Client: This site on a phage tail assembly protein from Aliarcobacter butzleri mixes greasy side chains at the end of the chain with nearby lysines and polar groups. How does a nanobody cover the first while satisfying the rest?

The target is: MNTTGSEKVKAYIGDMELEFETPLNVGGKEISKITLREPTVEDLEAVEHMESKLRQTYTIIANIGGFTVDEVRKFPSQVFMRLQEKVSPFLF

The starting nanobody is: QLQLVESGGGLVQAGGSMRLSCAASGSILRYILGWHRQAPGKQRELVAAIGLFNAKYDDSVKGRFTISRDNTKNTVYLQMNSLKVEDTAVYYCARINYYTDEADYWGQGTQVTVSS

Co-folded model of the target and the binder:
């Protein structure tokens, strides 16, 4: 009888959010919040070949946040830094 | 605001095993955490680090040490097997910056002493 053999886990860690006191302009539109969905294995696979940590990071932020790479590359550095802190444990 | 508290150090004979714990004051889901050690007269050196899924190890401890994390207890562990006198050091839990690979926050440390 096996009563202790299975492991129970939460399937999801959840979305990541960053809210702004002053709206961020992205491609001519103003937004008050960025929501990054939890990366899937497919999202991680899409960036795994890149040797640049910066390129991996802004590419995955674009994919899971619903932006183009060009838009993410124009984010203010403080915004990018806060987003990368949220995603970097997935990329490590 | 982040607090990291190490425990589990002590005296152990060469060839023995020891498990260190690092308890965080809050959620570790957004952190890369690791262990560094500092032997007398030497600089601190990275031993192991862990993100959400992957762990990385210094070559001197590969195959002997295992880092793991328990996100529900907000705790990171270092299982140290086949200990050598050369592993004697103060072991520090730290938060690791992904881009620099450097620690940007440190615990107080726990002494590990391996006797022959």
């Amino acid at each position: 009888m096996n009563t202790t053999g299975s492991e129970k886990v939460k399937a999801y860690i959840g979305d990541m959010e960053l809210e702004f006191e002053t709206p961020l302009n992205v491609g001519g539109k103003e937004i008050s919040k960025i929501t990054l969905r939890e990366p899937t294995v497919e999202d991680l696979e899409a960036v795994e070949h890149m040797e640049s940590k910066l390129r991996q990071t802004y590419t995955i932020i674009a994919n899971i946040g619903g932006f183009t790479v060009d838009e993410v590359r124009k984010f203010p550095s403080q915004v990018f830094m806060r987003l990368q802190e949220k995603v970097s444990p997935f990329l490590f | 605001q982040l607090q990291l508290v190490e425990s589990g150090g002590g005296l152990v004979q060469a060839g023995g095993s020891m498990r260190l714990s690092c308890a965080a004051s809050g959620s570790i889901l957004r952190y890369i955490l690791g262990w560094h050690r500092q032997a007398p007269g030497k600089q601190r050196e990275l031993v192991a680090a862990i993100g959400l899924f992957n762990a990385k190890y210094d070559d001197s401890v590969k195959g002997r040490f295992t880092i793991s994390r328990d996100n529900t207890k907000n705790t990171v562990y270092l299982q140290m097997n086949s200990l050598k006198v050369e592993d004697t050091a103060v072991y520090y839990c730290a938060r690791i910056n992904y881009y620099t690979d450097e620690a940007d926050y440190w615990g107080q440390g726990t002494q590990v002493t391996v006797s022959s």

Consultant: Numbering runs sequentially along each chain, with no antibody scheme. At the start, binder I32, A49, K56 and Y98 surround the target's terminal F92, binder L52 makes a backbone hydrogen bond with target P89, and binder D101 pairs with target K53. Every structure and binding effect here is computed by a predictive model, not measured.

Client: What happens with L29I, R30D, Y98F and Y99L?

Consultant: Predicted affinity increases, and this design becomes the parent sequence, the basis for further changes. In CDR1, I29 still touches target I13, while D30 loses target M16 but stays against K86, where a negative charge plausibly suits better than arginine. In CDR3, hydrogen bonds to target Q56 and T57 disappear, and L99 adds contact with target M81. No single change can take the credit.

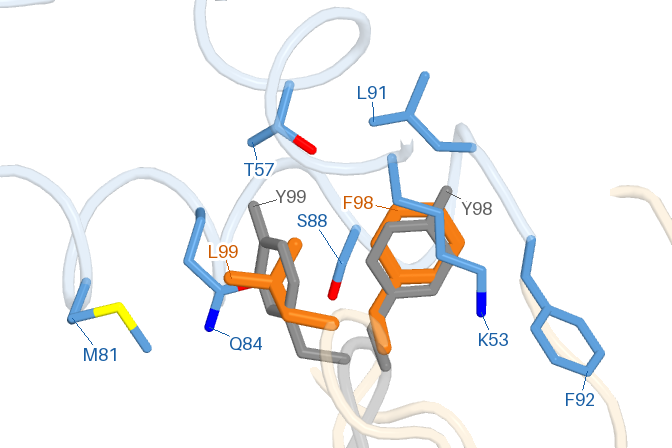
Y98F and Y99L, with old side chains gray, new ones orange, and target residues including K53, M81 and F92 blue. Each close-up shows one of several predicted models, with close polar atoms joined by dashes; the description keeps to bonds found in a majority of the models.

Client: And I32M with L99H?

Consultant: Computed binding goes down sharply, so the parent sequence stays. There, I32 rests on target S88, P89 and F92, and L99 on target K53, M81 and Q84. The variant has no reliable placement, so its contacts are unknown.

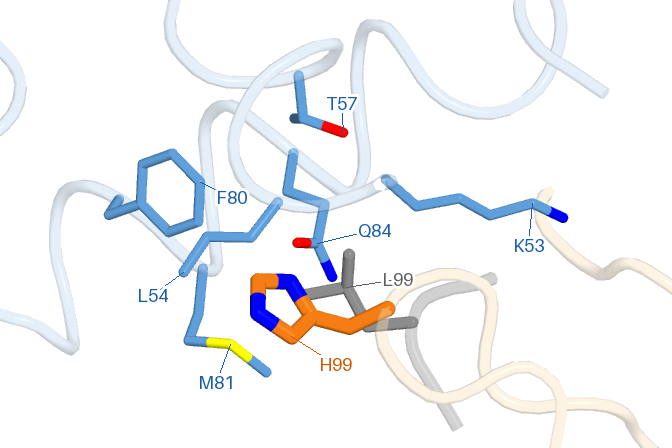
L99H near target K53, T57, M81 and Q84.

Client: What about G51V and K56W in CDR2?

Consultant: The pair is predicted to be very harmful. G51 lies just beside target P89 and F92, and binder K56 leans on that phenylalanine. Bulkier residues may not fit, though the new complex is too uncertain to show it.

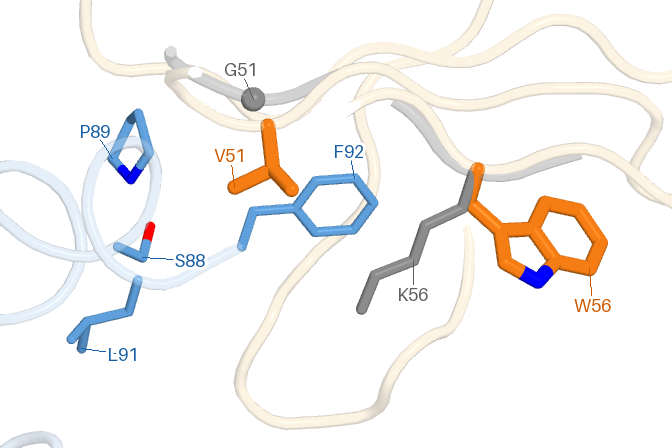
G51V and K56W laid onto the parent's pose, near target P89 and F92.

Client: Suppose the changes are I96W and F98Y.

Consultant: Computed binding goes up, and both enter the parent sequence. I96 has no steady contact, whereas the broad ring of W96 reaches target F92. Y98 keeps the phenylalanine's contacts and regains the hydrogen bond to target Q56. Either gain could be responsible.

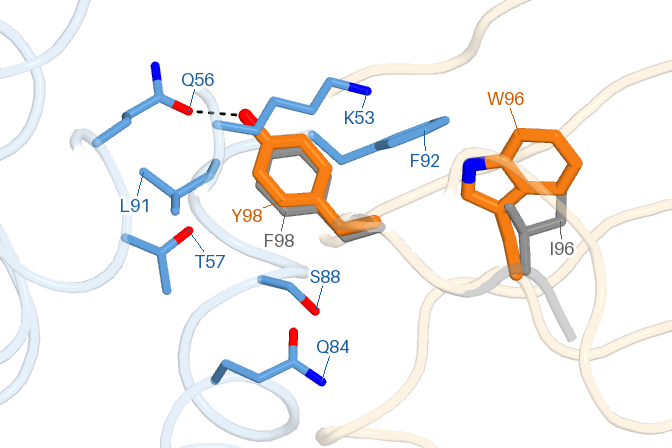
F98Y and I96W with target K53, Q56, L91 and F92.

Client: How do N54I and D101E fare?

Consultant: Predicted affinity decreases, and neither is kept. Isoleucine cannot make N54's side-chain hydrogen bond to the backbone of target F92, and only grazes that residue. E101 preserves the salt bridge to target K53 and adds packing, so the lost hydrogen bond is the likelier cause.

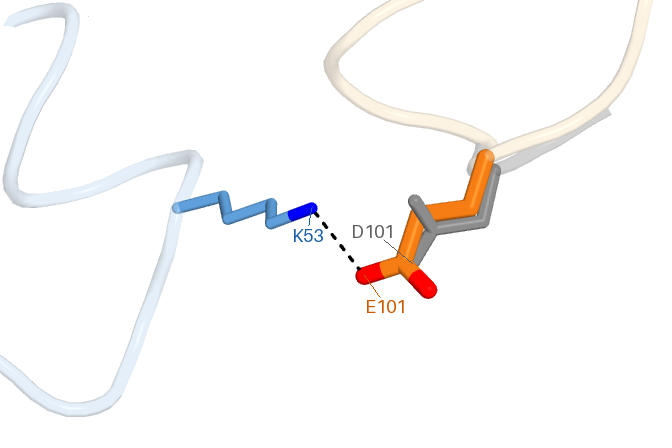
D101E beside target K53.

Client: What of F53V, N54S, D101N and A103P?

Consultant: Together they are predicted to be very harmful. V53 still meets target F90, S54 still bonds to the target F92 backbone, and position 103 makes no steady contact either way. N101 reduces the salt bridge with target K53 to a neutral hydrogen bond. That may matter, as may proline's constraint on the loop, but the contacts don't settle it.

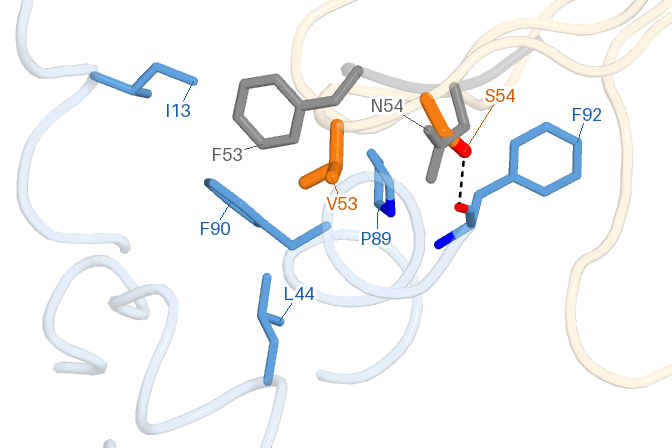
F53V and N54S near target L44, F90 and F92.

Client: And K56M with N97I?

Consultant: There is a large decrease in predicted affinity, with no dependable pose. In the parent sequence, K56 lies against target F92, while N97 only brushes target M81 and Q84. Those contacts don't explain the loss.

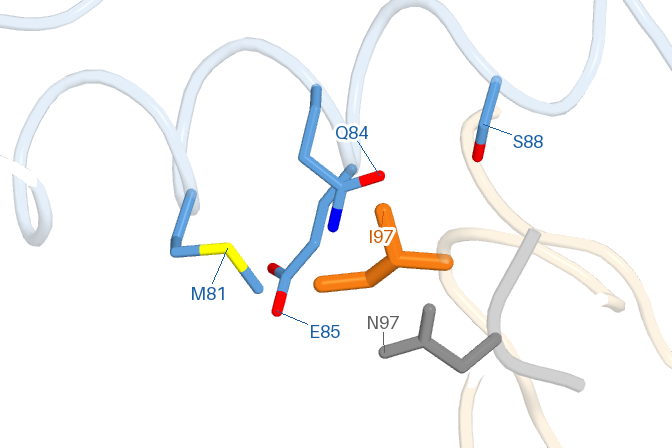
N97I laid onto the parent's pose, near target M81, Q84, E85 and S88.

Client: What do D30K and Y98W do?

Consultant: They send computed binding far down. D30 forms a salt bridge with target K86 in the parent sequence, and K30 puts two positive charges together instead. W98 retains the packing and backbone bond but loses the hydrogen bond to target Q56. Both changes could contribute.

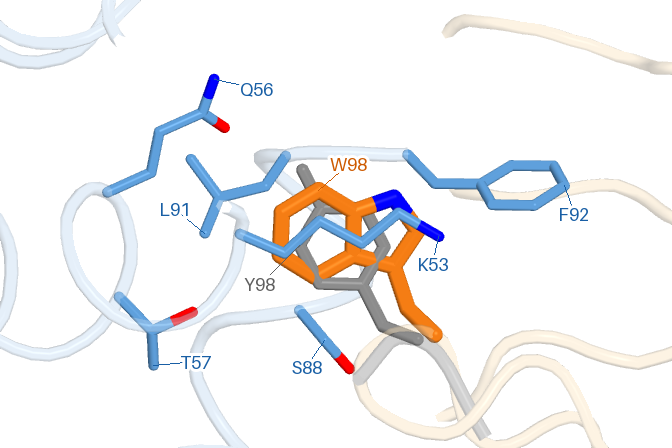
Y98W among target K53, Q56, S88, L91 and F92.

Client: Consider I32W, K56W, Y98A and D101W.

Consultant: Predicted affinity decreases steeply, and no trustworthy arrangement emerges. This design alters three residues around target F92 and removes the acid facing target K53. Added tryptophans presumably cannot replace that fit of shape and charge.

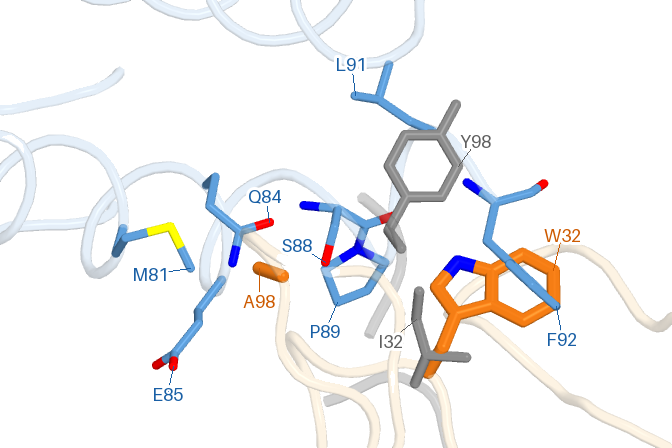
Y98A and I32W laid onto the parent's pose, near target S88, P89, L91 and F92.

Client: How about F53V with L99Y?

Consultant: This pair is predicted to be helpful and joins the parent sequence. V53 keeps target F90 and adds L44. Y99 gives up target M81 but gains S88 and T57, hydrogen bonding to the threonine. A ring tipped with a hydroxyl seems suited to this partly polar patch, although the two changes aren't separated.

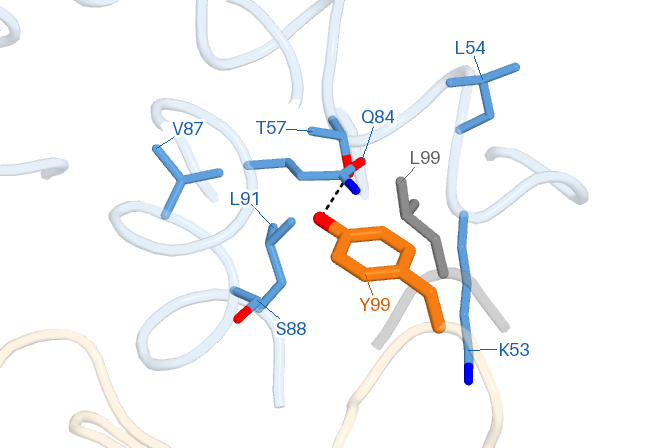
L99Y with target K53, T57, Q84 and S88.

Client: What follows from D30I and Y99A?

Consultant: Computed binding goes down a long way. I30 touches target K86 but cannot form the salt bridge. A99 loses target K53, T57 and S88 and scarcely reaches Q84, so both polar pairing and packing are lost.

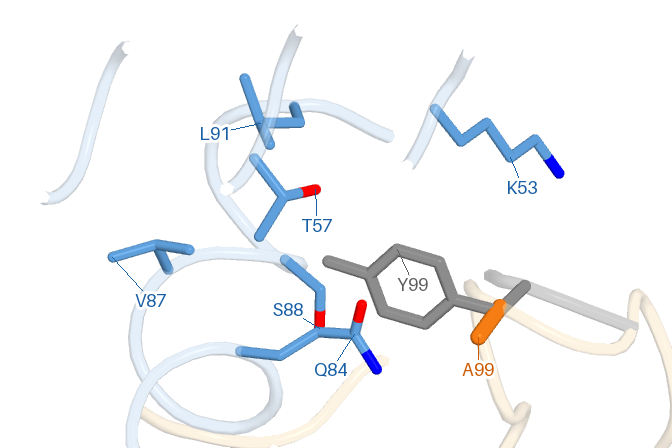
Y99A near target K53, T57, Q84 and S88.

Client: And A49I with I50V?

Consultant: They are predicted to be harmful. Position 49 still contacts target F92, and position 50 still only skims it. Binder N54 gains packing on that residue while W96 loses it, suggesting that the larger I49 rearranges the pocket.

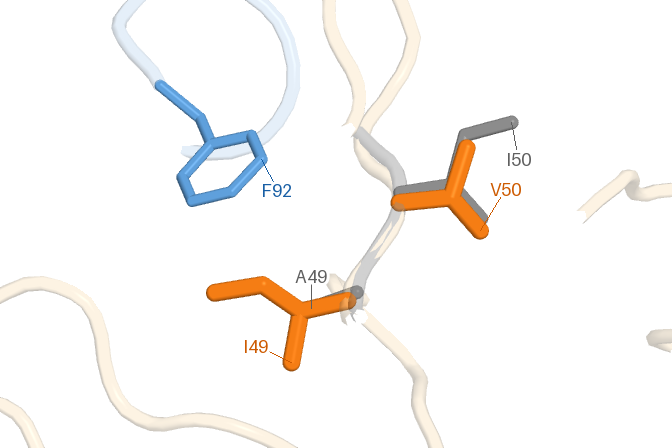
A49I and I50V beside target F92.

Client: What about I32T, G51E, L52F and D101S?

Consultant: Predicted affinity decreases greatly, leaving the pose uncertain. In the parent sequence, I32, G51 and L52 all border target P89, and D101 pairs with target K53. Polar groups beside a greasy proline could be costly, as could the missing salt bridge.

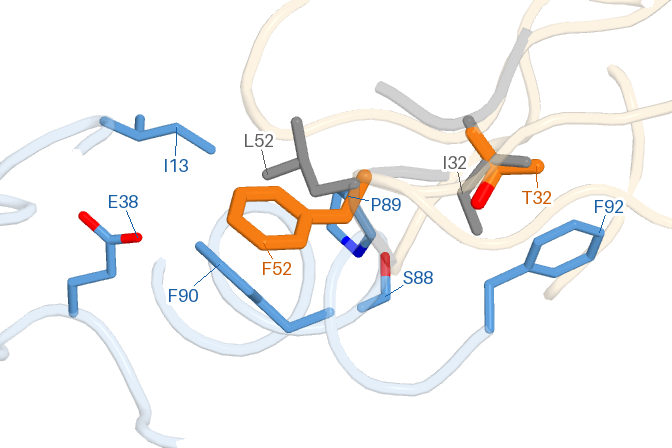
L52F and I32T laid onto the parent's pose, near target I13, P89, F90 and F92.

Client: How does the design with I29F and G51M compare?

Consultant: Its computed binding goes down heavily, and it cannot be placed with confidence. Both residues grow, one at the contact with target I13 and the other beside target P89 and F92, so crowding is a reasonable guess.

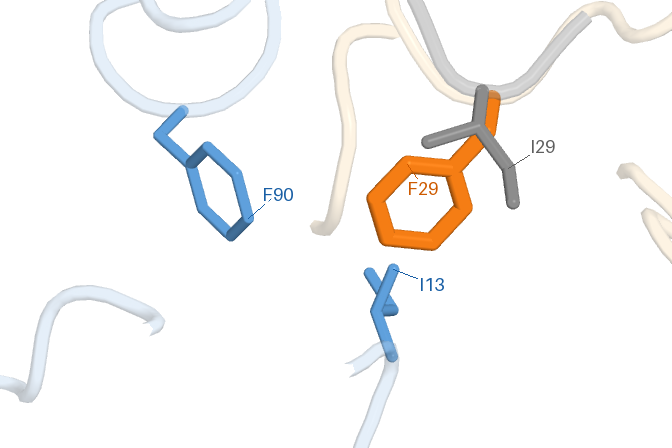
I29F laid onto the parent's pose, near target I13 and F90.

Client: And G51N with Y98F?

Consultant: The combination is predicted to be very harmful, with no reliable structure. F98 lacks the hydroxyl that bonds to target Q56, but an earlier parent sequence holds its pose with F98. Suspicion therefore falls on replacing the glycine beside target P89.

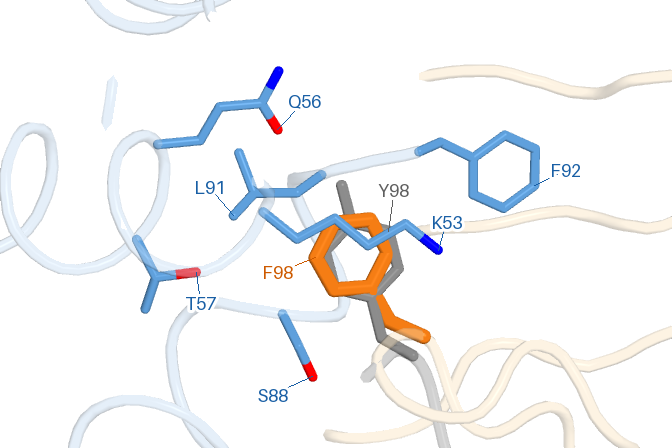
Y98F with target K53, Q56, L91 and F92.

Client: What comes of I32V and Y98P?

Consultant: Predicted affinity decreases markedly. V32 loses target S88. P98, with neither an aromatic ring nor a backbone NH, loses the bonds to target K53 and Q56 and touches only Q84 and S88. Binder Y99 shifts from target K53 and T57 to M81, and binder Y31 picks up target E85, so the disturbance appears to spread.

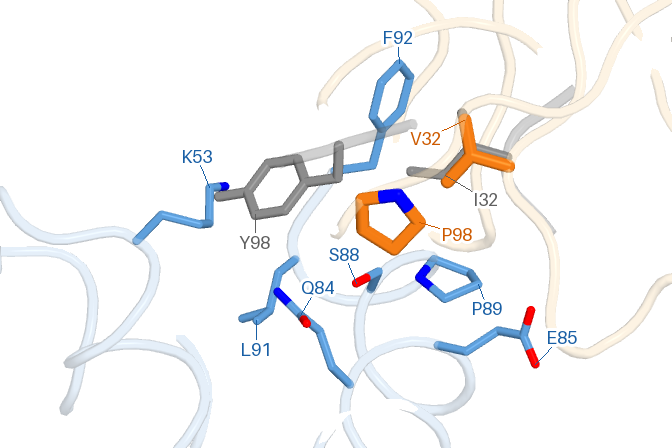
Y98P and I32V near target K53, Q84, S88, P89 and F92.

Client: Suppose I32W is paired with L52F.

Consultant: Computed binding goes down drastically, and the new contacts are unresolved. The parent's I32 and L52 share target P89, with L52 also covering target I13 and F90. Aromatic rings may be too bulky here.

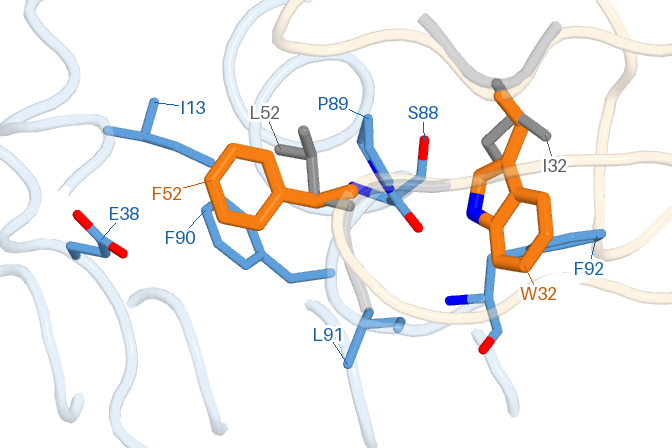
L52F and I32W laid onto the parent's pose, near target I13, P89, F90 and F92.

Client: What about I29Y, Y31I, W96I and Y99R?

Consultant: These are predicted to be very harmful, and no credible pose results. The parent's I29 touches target I13, W96 meets target F92 and Y99 bonds to target T57, while Y31 is peripheral. R99 might also repel target K53, but the causes can't be separated.

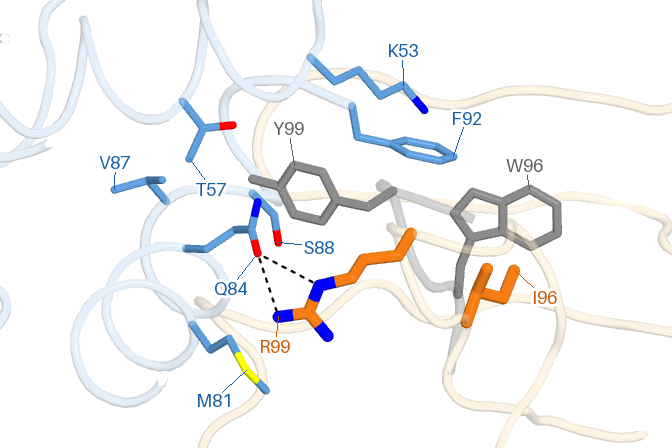
Y99R and W96I with target K53, T57, Q84 and F92.

Client: And W96M with Y98W?

Consultant: Predicted affinity decreases severely, with the binding geometry unclear. Both original rings lie against target F92, so removing one and enlarging the other may spoil their joint fit.

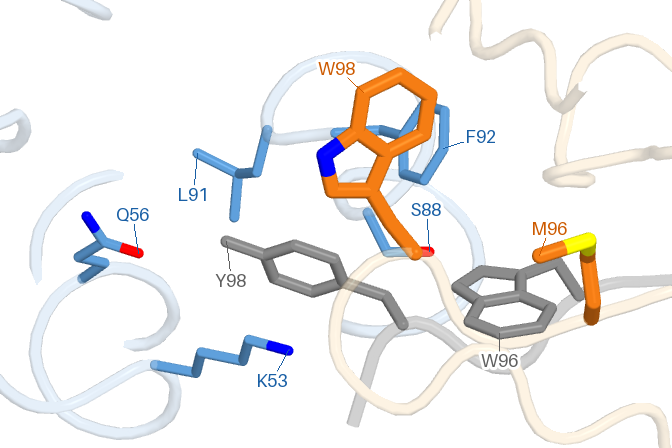
Y98W and W96M laid onto the parent's pose, near target K53, Q56 and F92.

Client: Which design comes out best overall?

Consultant: The one carrying L29I, R30D, F53V and I96W, with both starting tyrosines back at 98 and 99. Its predicted affinity is far above the start's, and its interface is modelled with confidence.

Its sequence is: QLQLVESGGGLVQAGGSMRLSCAASGSIIDYILGWHRQAPGKQRELVAAIGLVNAKYDDSVKGRFTISRDNTKNTVYLQMNSLKVEDTAVYYCARWNYYTDEADYWGQGTQVTVSS

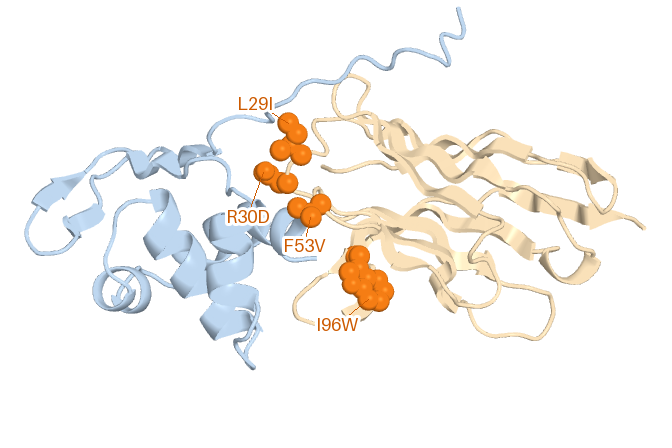
The whole final complex, target pale blue and binder pale orange, with side chains that differ from the start as orange spheres.

Client: So what does this target want from a binder?

Consultant: The predictions favor a pocket for target F92 built from binder I32, a small A49, K56 and the rings of W96 and Y98, with N54 bonding to the target backbone. They favor aliphatic residues at binder 29, 52 and 53 over the patch of target I13, L44, P89 and F90. On the polar side, they prefer tyrosines at 98 and 99 to bond with target Q56 and T57, and acids at 30 and 101 to face target K86 and K53.

They disfavor designs that replace binder G51 or I32, enlarge A49, remove those acids, or put proline or tryptophan at 98. Because the changes come in groups, each preference is an inference, but extra greasy bulk in place of a well-fitted residue generally lowers computed binding.